# Case study: a helical minibinder on a rhodanese domain-containing protein

The target is a rhodanese domain-containing protein from Eubacteriales.

Target sequence: MKLLLKKYLIKYEDIKDEITVDVRTKEQYSENNVFKYNIPIMTKEEHDFLHRHLFWAEVIVIYGMIKNIKEITKDLIRVSHNKTKALIIGCSKGRLRSPTMWAYAKLIGINAKVLENGILGIKKY

Starting binder sequence: NPKEEKERLFQFFYNLFKRALEFLALFKESPIARRTFAEIAKKGYEFFLKNYGLKKAEIFRKEAIRLAN

In silico complex, binder last:
Amino acid sequence: MKLLLKKYLIKYEDIKDEITVDVRTKEQYSENNVFKYNIPIMTKEEHDFLHRHLFWAEVIVIYGMIKNIKEITKDLIRVSHNKTKALIIGCSKGRLRSPTMWAYAKLIGINAKVLENGILGIKKY
Amino acid sequence: NPKEEKERLFQFFYNLFKRALEFLALFKESPIARRTFAEIAKKGYEFFLKNYGLKKAEIFRKEAIRLAN
Repeated sequence: MKLLLKKYLIKYEDIKDEITVDVRTKEQYSENNVFKYNIPIMTKEEHDFLHRHLFWAEVIVIYGMIKNIKEITKDLIRVSHNKTKALIIGCSKGRLRSPTMWAYAKLIGINAKVLENGILGIKKY
Repeated sequence: NPKEEKERLFQFFYNLFKRALEFLALFKESPIARRTFAEIAKKGYEFFLKNYGLKKAEIFRKEAIRLAN
């Protein structure tokens, strides 16, 4: 079941003045930081540990989110200016991390959309 | 409708937590999987309690107990 309706997807070229949030690891963000803010859903250490031992993407994502939920909440509120500004949330491919972070942002009352096809899908001209 | 959207978000998170626990239950011989299962079950209960109240949190807890057995 897809929670993420098409109306909550946005293409990179259609972003205007929304606040952009990259939910990849700090290390991924430092290599390619197209977006204004980085709020990782999980650390590199958490990602590598879980990937090596468990392999299931949902385990990795939900574990990272619950481990980091206090900092994630604080950062989402901060970058959205106390929930008054809309966010564009992106991860590498837009398949799980950014939809999960989007769902949480919506749950706590922040207006948000997901970058369609992720940060790696941004066409370079 | 905000009430309907909050319910859809509940189902999204419930299914995400549930699928994670279902996967971990397949690896009962792994101490890492058992510890991860327990942590996700505990934190999931706290998550649903905070965001959805006791009734929804208990629905998740009962499912987590079922999956642990």

The structures and binding outcomes described here are all computed by models, not measured, and none of them is experimental evidence.

## 1. F13->Y

The starting design is the first baseline. Its F13 sits on helix 1, where the ring lies against M65, A103 and Y104 of the target. The replacement, F13->Y, keeps the aromatic ring and adds a hydroxyl group.

The mutant ranks far worse. In its model, Y13 still touches the target's M65 and A103, reaches I62, and hydrogen bonds to the target's backbone at T100 and Y104. On helix 2, however, binder residues I32, T36 and I40 each lose a contact. A likely reason is that a polar hydroxyl fits poorly in a largely nonpolar site, even when it finds hydrogen bonds. The baseline stays as it was.

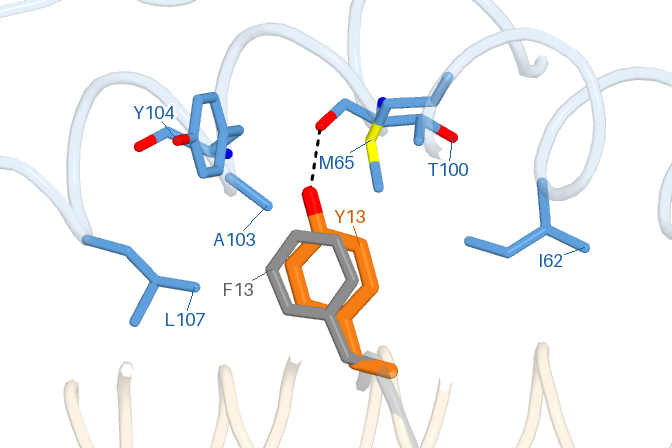
Close-up of F13->Y, with the old side chain in gray, the new one in orange, and target residues I62, M65, T100, A103, Y104 and L107 in blue. The close-ups each come from a single predicted structure, whose polar contacts are dashed; a bond that most other predictions lack is treated as absent in the text.

## 2. F13->N

The same binder position is changed again, this time by F13->N. The phenylalanine that touches M65, A103 and Y104 of the target gives way to a small, polar side chain with no ring.

Predicted binding is greatly reduced. The model finds no placement of this mutant that can be trusted, so there are no new contacts to interpret. The loss probably reflects the missing nonpolar bulk, since asparagine can't fill the space of a phenylalanine. The baseline is unchanged.

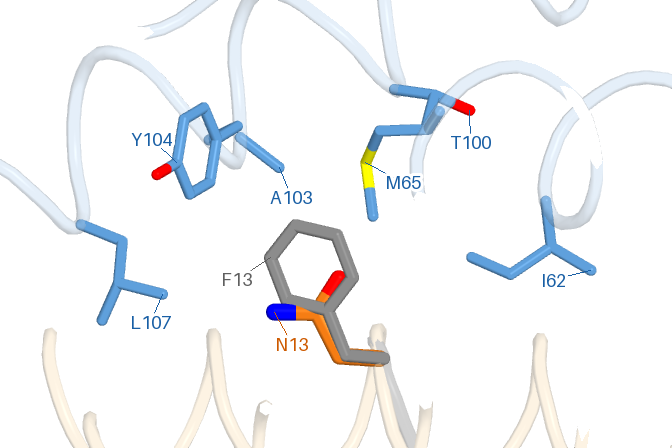
Close-up of F13->N, laid onto the earlier design's pose, with target residues I62, M65, T100, A103, Y104 and L107.

## 3. R8->E

R8 is on helix 1 of the binder, at the edge of the contact area, where it only grazes L3 of the target. The replacement R8->E reverses its charge from positive to negative.

This mutant is predicted to bind better, and it becomes the new baseline. E8 now rests against the target's L4. Nearby, binder E5 gains contacts with L4 and K106, and binder L9 gains W102, while L9 and F12 both let go of L3. Charge is the plausible reason: the first helix of the target is rich in lysine, which should favor a glutamate over an arginine.

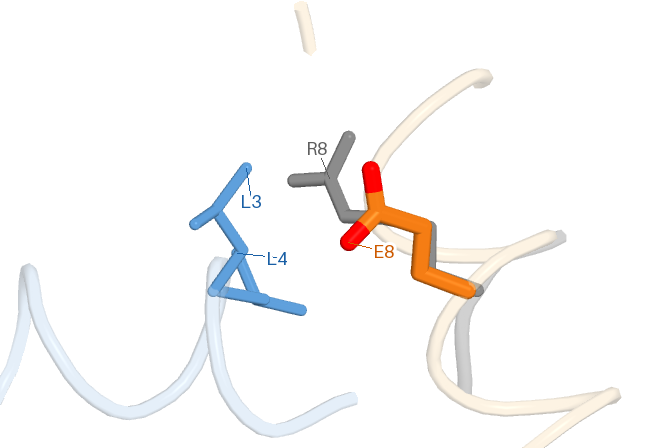
Close-up of R8->E, with target residues L3 and L4.

## 4. A20->I

A20 lies in the middle of helix 1, and its small side chain sits against V59 of the target. A20->I puts a much larger, branched nonpolar side chain in the same place.

The replacement is predicted to weaken binding by a large margin. Yet I20 makes more contacts than alanine did, touching V59, I62 and Y63 of the target. The cost appears next to it, where binder residues F23 and L24 both lose V59, and L9 loses W102. The extra bulk probably crowds a close approach between the helix and the target. The baseline keeps A20.

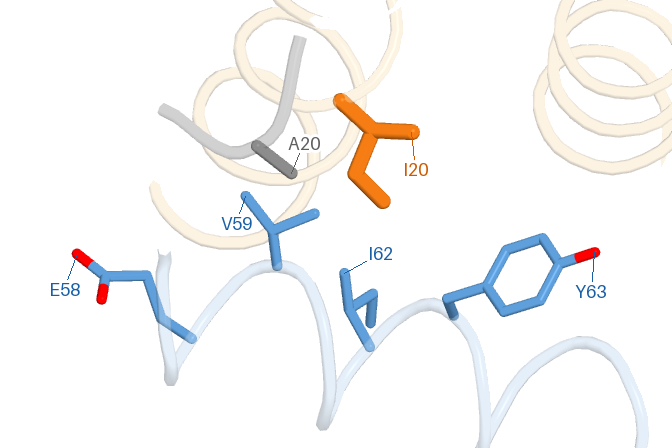
Close-up of A20->I, with target residues E58, V59, I62 and Y63.

## 5. F23->K

One helical turn further along helix 1, binder F23 touches F55, W56 and V59 of the target. F23->K exchanges the aromatic ring for a long, positively charged chain.

The mutant ranks better and is carried forward as the baseline. K23 still lies along F55 and W56, and it adds a hydrogen bond to the backbone of F55 and a salt bridge with the target's E58. Binder A20 also gains E58, while L24 and F27 gain W56. A lysine beside an acidic residue is a reasonable match, though this change alone can't show whether the gain comes from adding the charge or from removing the ring.

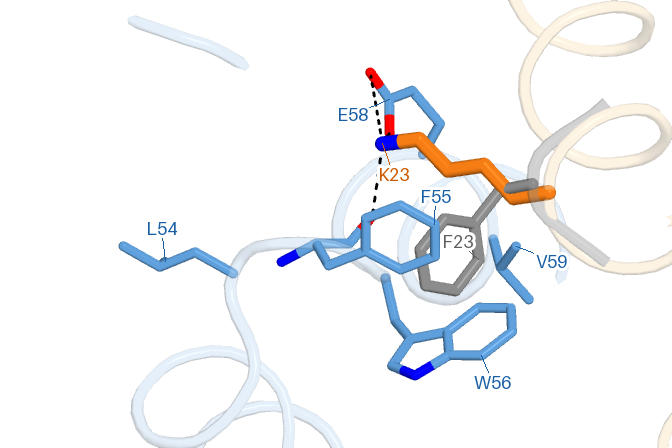
Close-up of F23->K, with target residues L54, F55, W56, E58 and V59.

## 6. L9->V

Binder L9, near the start of helix 1, touches L4, W102, A103, K106 and L107 of the target. L9->V keeps the side chain nonpolar but shortens it.

Predicted binding is about the same. V9 gives up L4 and W102 but holds A103, K106 and L107. Around it, binder E8 leaves L4 for a salt bridge with the target's K7 and a hydrogen bond to its Y8, while E5 loses its contact with L4 and its hydrogen bond to that same tyrosine. The nonpolar character that valine shares with leucine may be enough here. The baseline keeps L9.

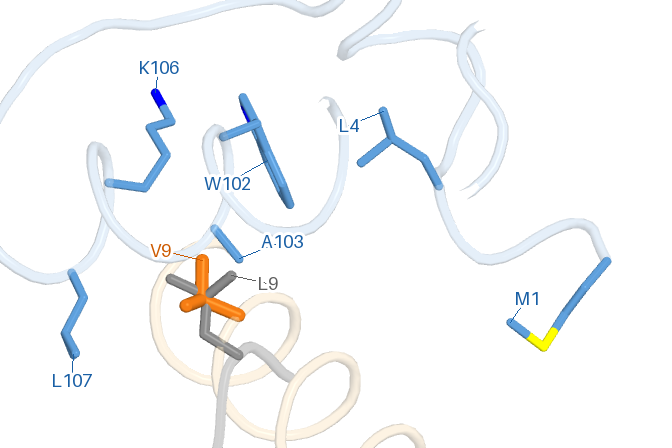
Close-up of L9->V, with target residues M1, L4, W102, A103, K106 and L107.

## 7. L26->F

L26 is near the end of helix 1 and makes only marginal contact with F55 of the target. L26->F offers a larger, aromatic side chain at this edge.

The mutant ranks about level with the baseline, which is retained. F26 forms no lasting contact with the target. Two other binder residues shift slightly, with F27 gaining F55 and F47 gaining M65. The simplest reading is that the position lies too far out for a bigger side chain to matter.

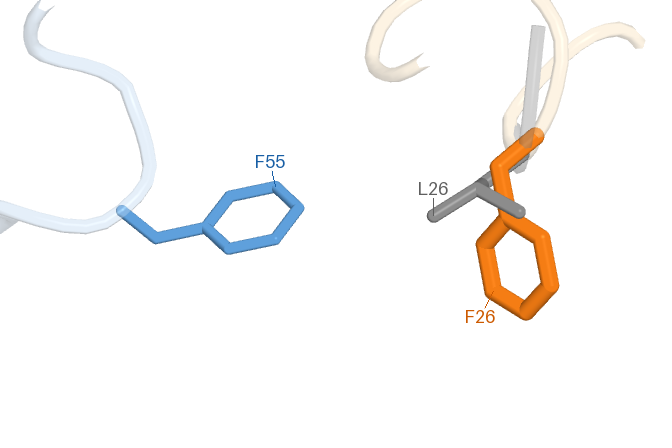
Close-up of L26->F, with target residue F55.

## 8. Y52->F

On helix 2, binder Y52 rests against L107 of the target. Y52->F removes the hydroxyl group and leaves the ring.

Predicted binding is essentially unchanged, and so is the contact, since F52 still meets L107. Elsewhere, binder E8 gains a hydrogen bond to the backbone of the target's M1, F47 gains M65, and L9 loses W102. The hydroxyl makes no listed contact of its own with the target, which fits its removal having little effect. The baseline keeps Y52.

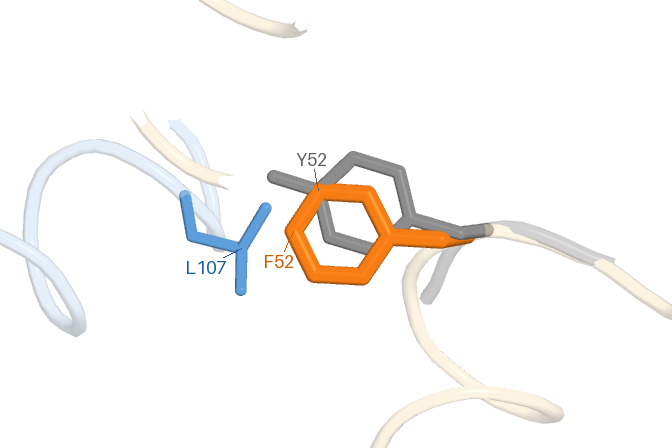
Close-up of Y52->F, with target residue L107.

## 9. F13->K

F13->K returns to the helix 1 residue that touches M65, A103 and Y104 of the target. It brings in a long, flexible side chain with a positive charge.

The replacement is predicted to bind far worse. K13 keeps only A103. Some neighbors gain contacts, among them binder F12 with P99 and L16 with T100, but E5 loses both L4 and K106, and L9 loses L4. The likely cause is that a charged group is costly to place among mostly nonpolar surroundings. The baseline still carries F13.

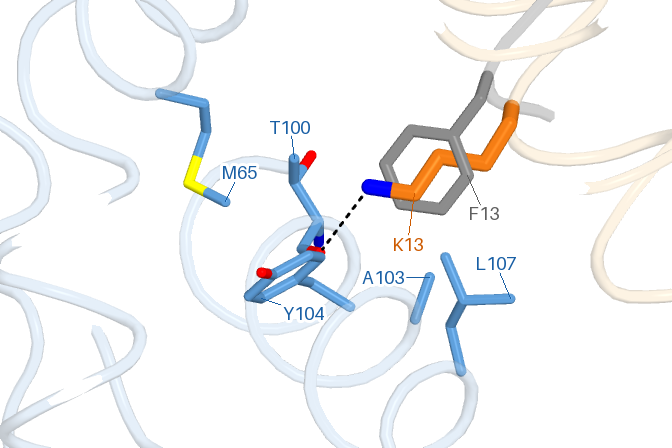
Close-up of F13->K, with target residues M65, T100, A103, Y104 and L107.

## 10. F27->A

F27 is in the loop after helix 1, and its ring lies on W56 of the target. F27->A cuts the side chain back to a single methyl group.

The mutant ranks about the same, although A27 hardly reaches W56. The modelled contact between the two aromatic rings therefore seems to add little, perhaps because other binder residues, K23 and L24, also cover that tryptophan. The baseline is kept.

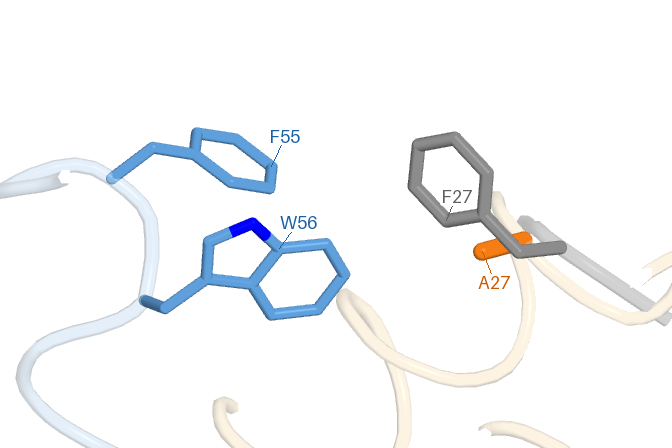
Close-up of F27->A, with target residues F55 and W56.

## 11. N51->P

N51 is on helix 2 of the binder, against L107 of the target. N51->P introduces proline, a residue that often disturbs helices because its ring restricts the backbone.

Against the baseline, predicted binding is unchanged to any useful degree. P51 still touches L107. At the other side of the interface, binder E8 exchanges L4 for a salt bridge with the target's K7 and a hydrogen bond to its Y8, and E5 loses its own links to L4 and that tyrosine. Proline can supply the same nonpolar contact with L107, which may be all this position provides. N51 stays.

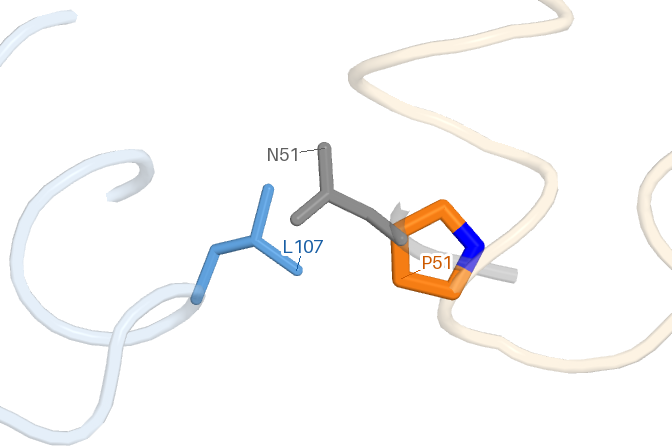
Close-up of N51->P, with target residue L107.

## 12. L9->R

L9->R revisits the leucine that touches L4, W102, A103, K106 and L107 of the target. The new side chain is longer and positively charged.

This mutant ranks far worse. Of the original contacts, R9 retains only K106, which is itself positively charged. Binder E5 also loses L4, K106 and its hydrogen bond to the target's Y8. Placing an arginine beside a lysine, and in a site that leucine fills with nonpolar contact, is a plausible source of the penalty. The baseline keeps L9.

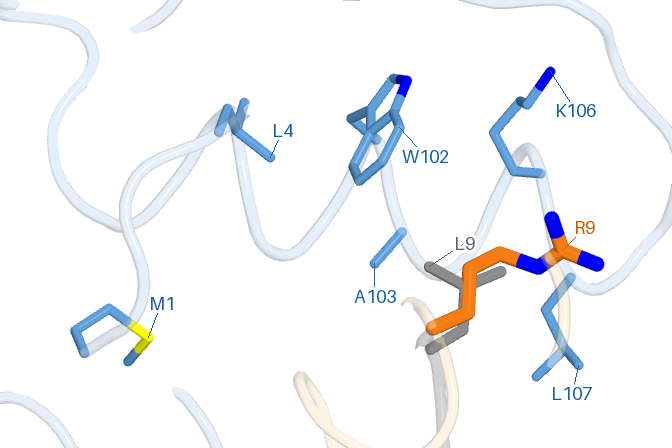
Close-up of L9->R, with target residues M1, L4, W102, A103, K106 and L107.

## 13. F17->A

F17, on helix 1, lies against I62 and I66 of the target. F17->A removes the whole aromatic ring.

Predicted binding is about the same as the baseline's. A17 makes only slight contact with I62, and there are losses further away, where binder F13 gives up M65 and F47 gives up I69. The contacts alone would suggest a penalty, and they don't explain why none is predicted. The baseline retains F17.

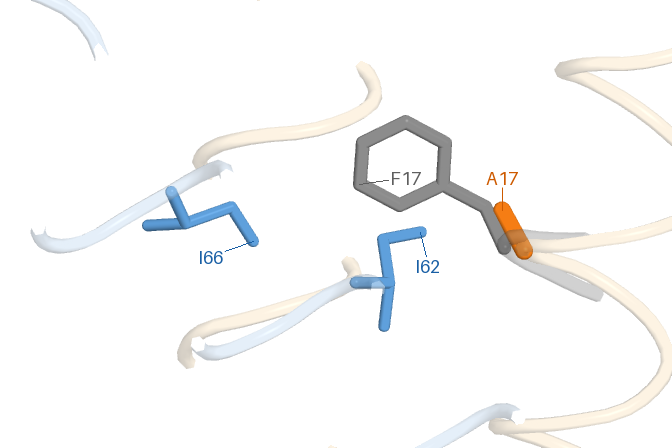
Close-up of F17->A, with target residues I62 and I66.

## 14. K23->R

Binder K23, introduced earlier, touches F55 and W56 of the target, hydrogen bonds to the backbone of F55 and forms a salt bridge with E58. K23->R preserves the positive charge on a different head group.

The two rank about equally. R23 reproduces all of those interactions, while small changes occur around it: binder F27 gains F55, A20 loses E58 and I40 loses I62. Since the charge and the contacts are both preserved, a similar prediction is unsurprising. K23 remains in the baseline.

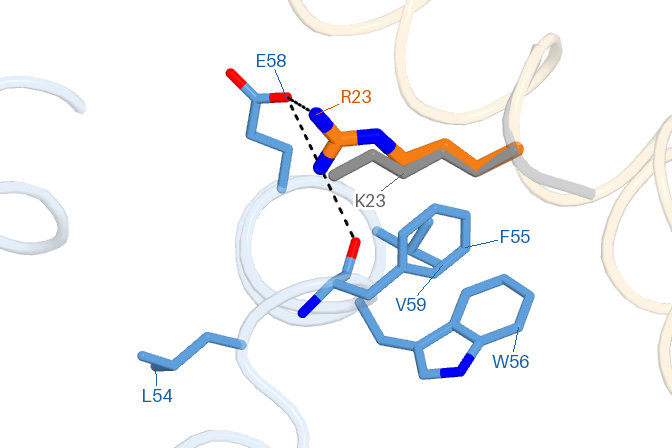
Close-up of K23->R, with target residues L54, F55, W56, E58 and V59.

## 15. K23->A

K23->A tests the same position without a charge or a long chain. The lysine's contacts with F55 and W56, its backbone hydrogen bond and its salt bridge with the target's E58 are all at stake.

Predicted binding again stays about the same. A23 touches only W56. Binder L24 trades W56 for L54, A20 loses E58, and I32 and T36 on helix 2 gain H53 and Y63. The salt bridge therefore looks dispensable in these predictions, and the earlier gain from F23->K may owe more to losing the phenylalanine than to adding a charge. The baseline keeps K23.

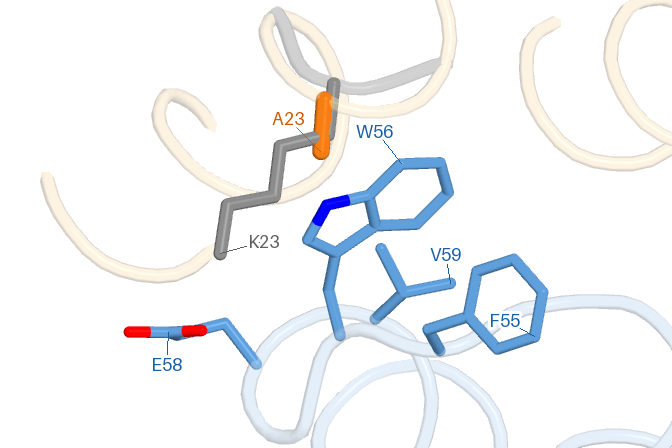
Close-up of K23->A, with target residues F55, W56, E58 and V59.

## 16. Y52->N

Y52->N goes back to the helix 2 tyrosine that rests on L107 of the target, and exchanges its ring for a short polar group.

The mutant ranks on a par with the baseline. N52 has only a faint contact with L107. Binder F47 gains M65 but loses I69, and E5 loses K106. The position probably lies at the margin of the interface, where neither the ring nor its hydroxyl counts for much. Y52 is kept.

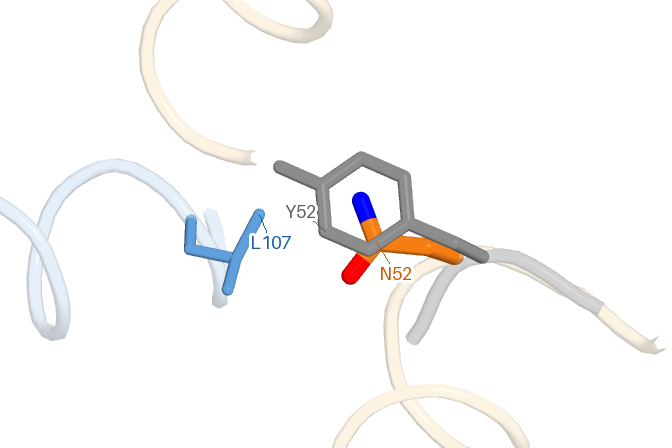
Close-up of Y52->N, with target residue L107.

## 17. E39->Y

E39 is on helix 2 of the binder, and in the baseline it lies against Y63 of the target. E39->Y replaces a negatively charged side chain with a large aromatic one.

The replacement is predicted to strengthen binding, and the mutant becomes the baseline. Y39 keeps Y63 and adds I66. A ring probably suits this pair of target residues, one aromatic and one aliphatic, better than a carboxylate does.

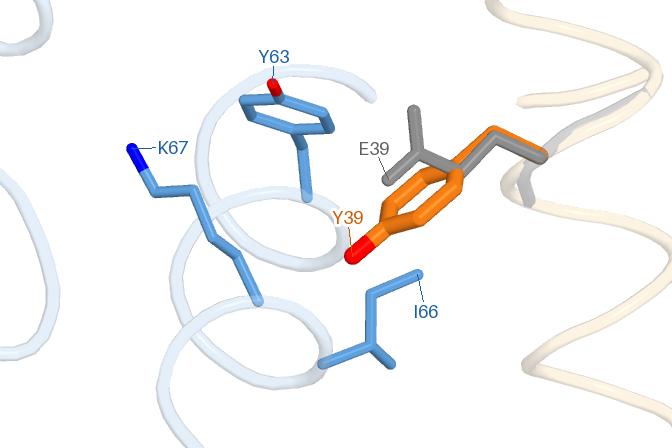
Close-up of E39->Y, with target residues Y63, I66 and K67.

## 18. Y39->F

Y39->F keeps the new ring against Y63 and I66 of the target but takes away its hydroxyl group.

Predicted binding is nearly identical. F39 holds both contacts and also touches K67. This suggests that the ring matters here more than the hydroxyl. The baseline keeps Y39.

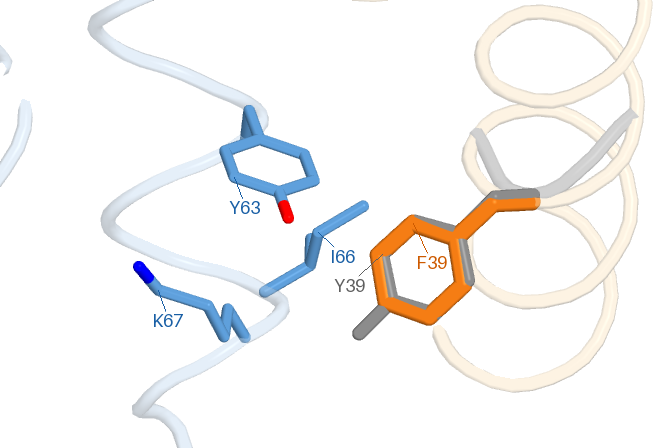
Close-up of Y39->F, with target residues Y63, I66 and K67.

## The final design

The overall best is the baseline set by E39->Y. It differs from the starting design by R8->E, F23->K and E39->Y, and it ranks far better than that design.

Final binder sequence: NPKEEKEELFQFFYNLFKRALEKLALFKESPIARRTFAYIAKKGYEFFLKNYGLKKAEIFRKEAIRLAN

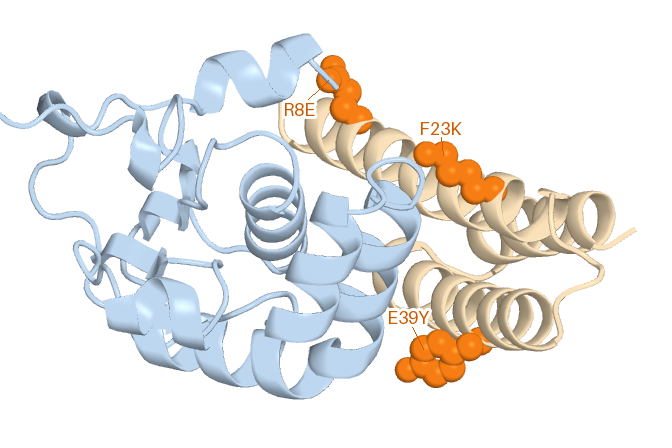
The whole final complex, with the target in pale blue, the binder in pale orange, and the side chains that differ from the start as orange spheres.

## What this target wants from a binder

The predictions favor a nonpolar core on helix 1. Position 13 is the most demanding one tested: phenylalanine, against the target's M65, A103 and Y104, is preferred over tyrosine, asparagine and lysine, so both polarity and charge should be avoided there. Position 9 wants an aliphatic side chain near A103, K106 and L107. Leucine and valine rank alike, while arginine is strongly disfavored. Position 20 wants to stay small, because isoleucine is predicted to be costly even though it adds contacts.

Around this core, the predictions favor glutamate over arginine at position 8, near the target's lysine-rich first helix. At position 39 they favor an aromatic ring over glutamate, to meet Y63 and I66, with or without a hydroxyl. At position 23, phenylalanine is best avoided. Lysine, arginine and alanine rank alike, so the salt bridge with E58 is an option and not a proven need.

Other positions look tolerant. Single replacements at 17, 26, 27, 51 and 52 leave the prediction about the same, though this doesn't show that several could be changed together. F12, L16 and F47 also make nonpolar contacts in the final model, but no replacement tests them. The broader lesson is that a modelled contact is not proof of importance: A20->I gains contacts and ranks far worse, while F17->A loses them at little predicted cost.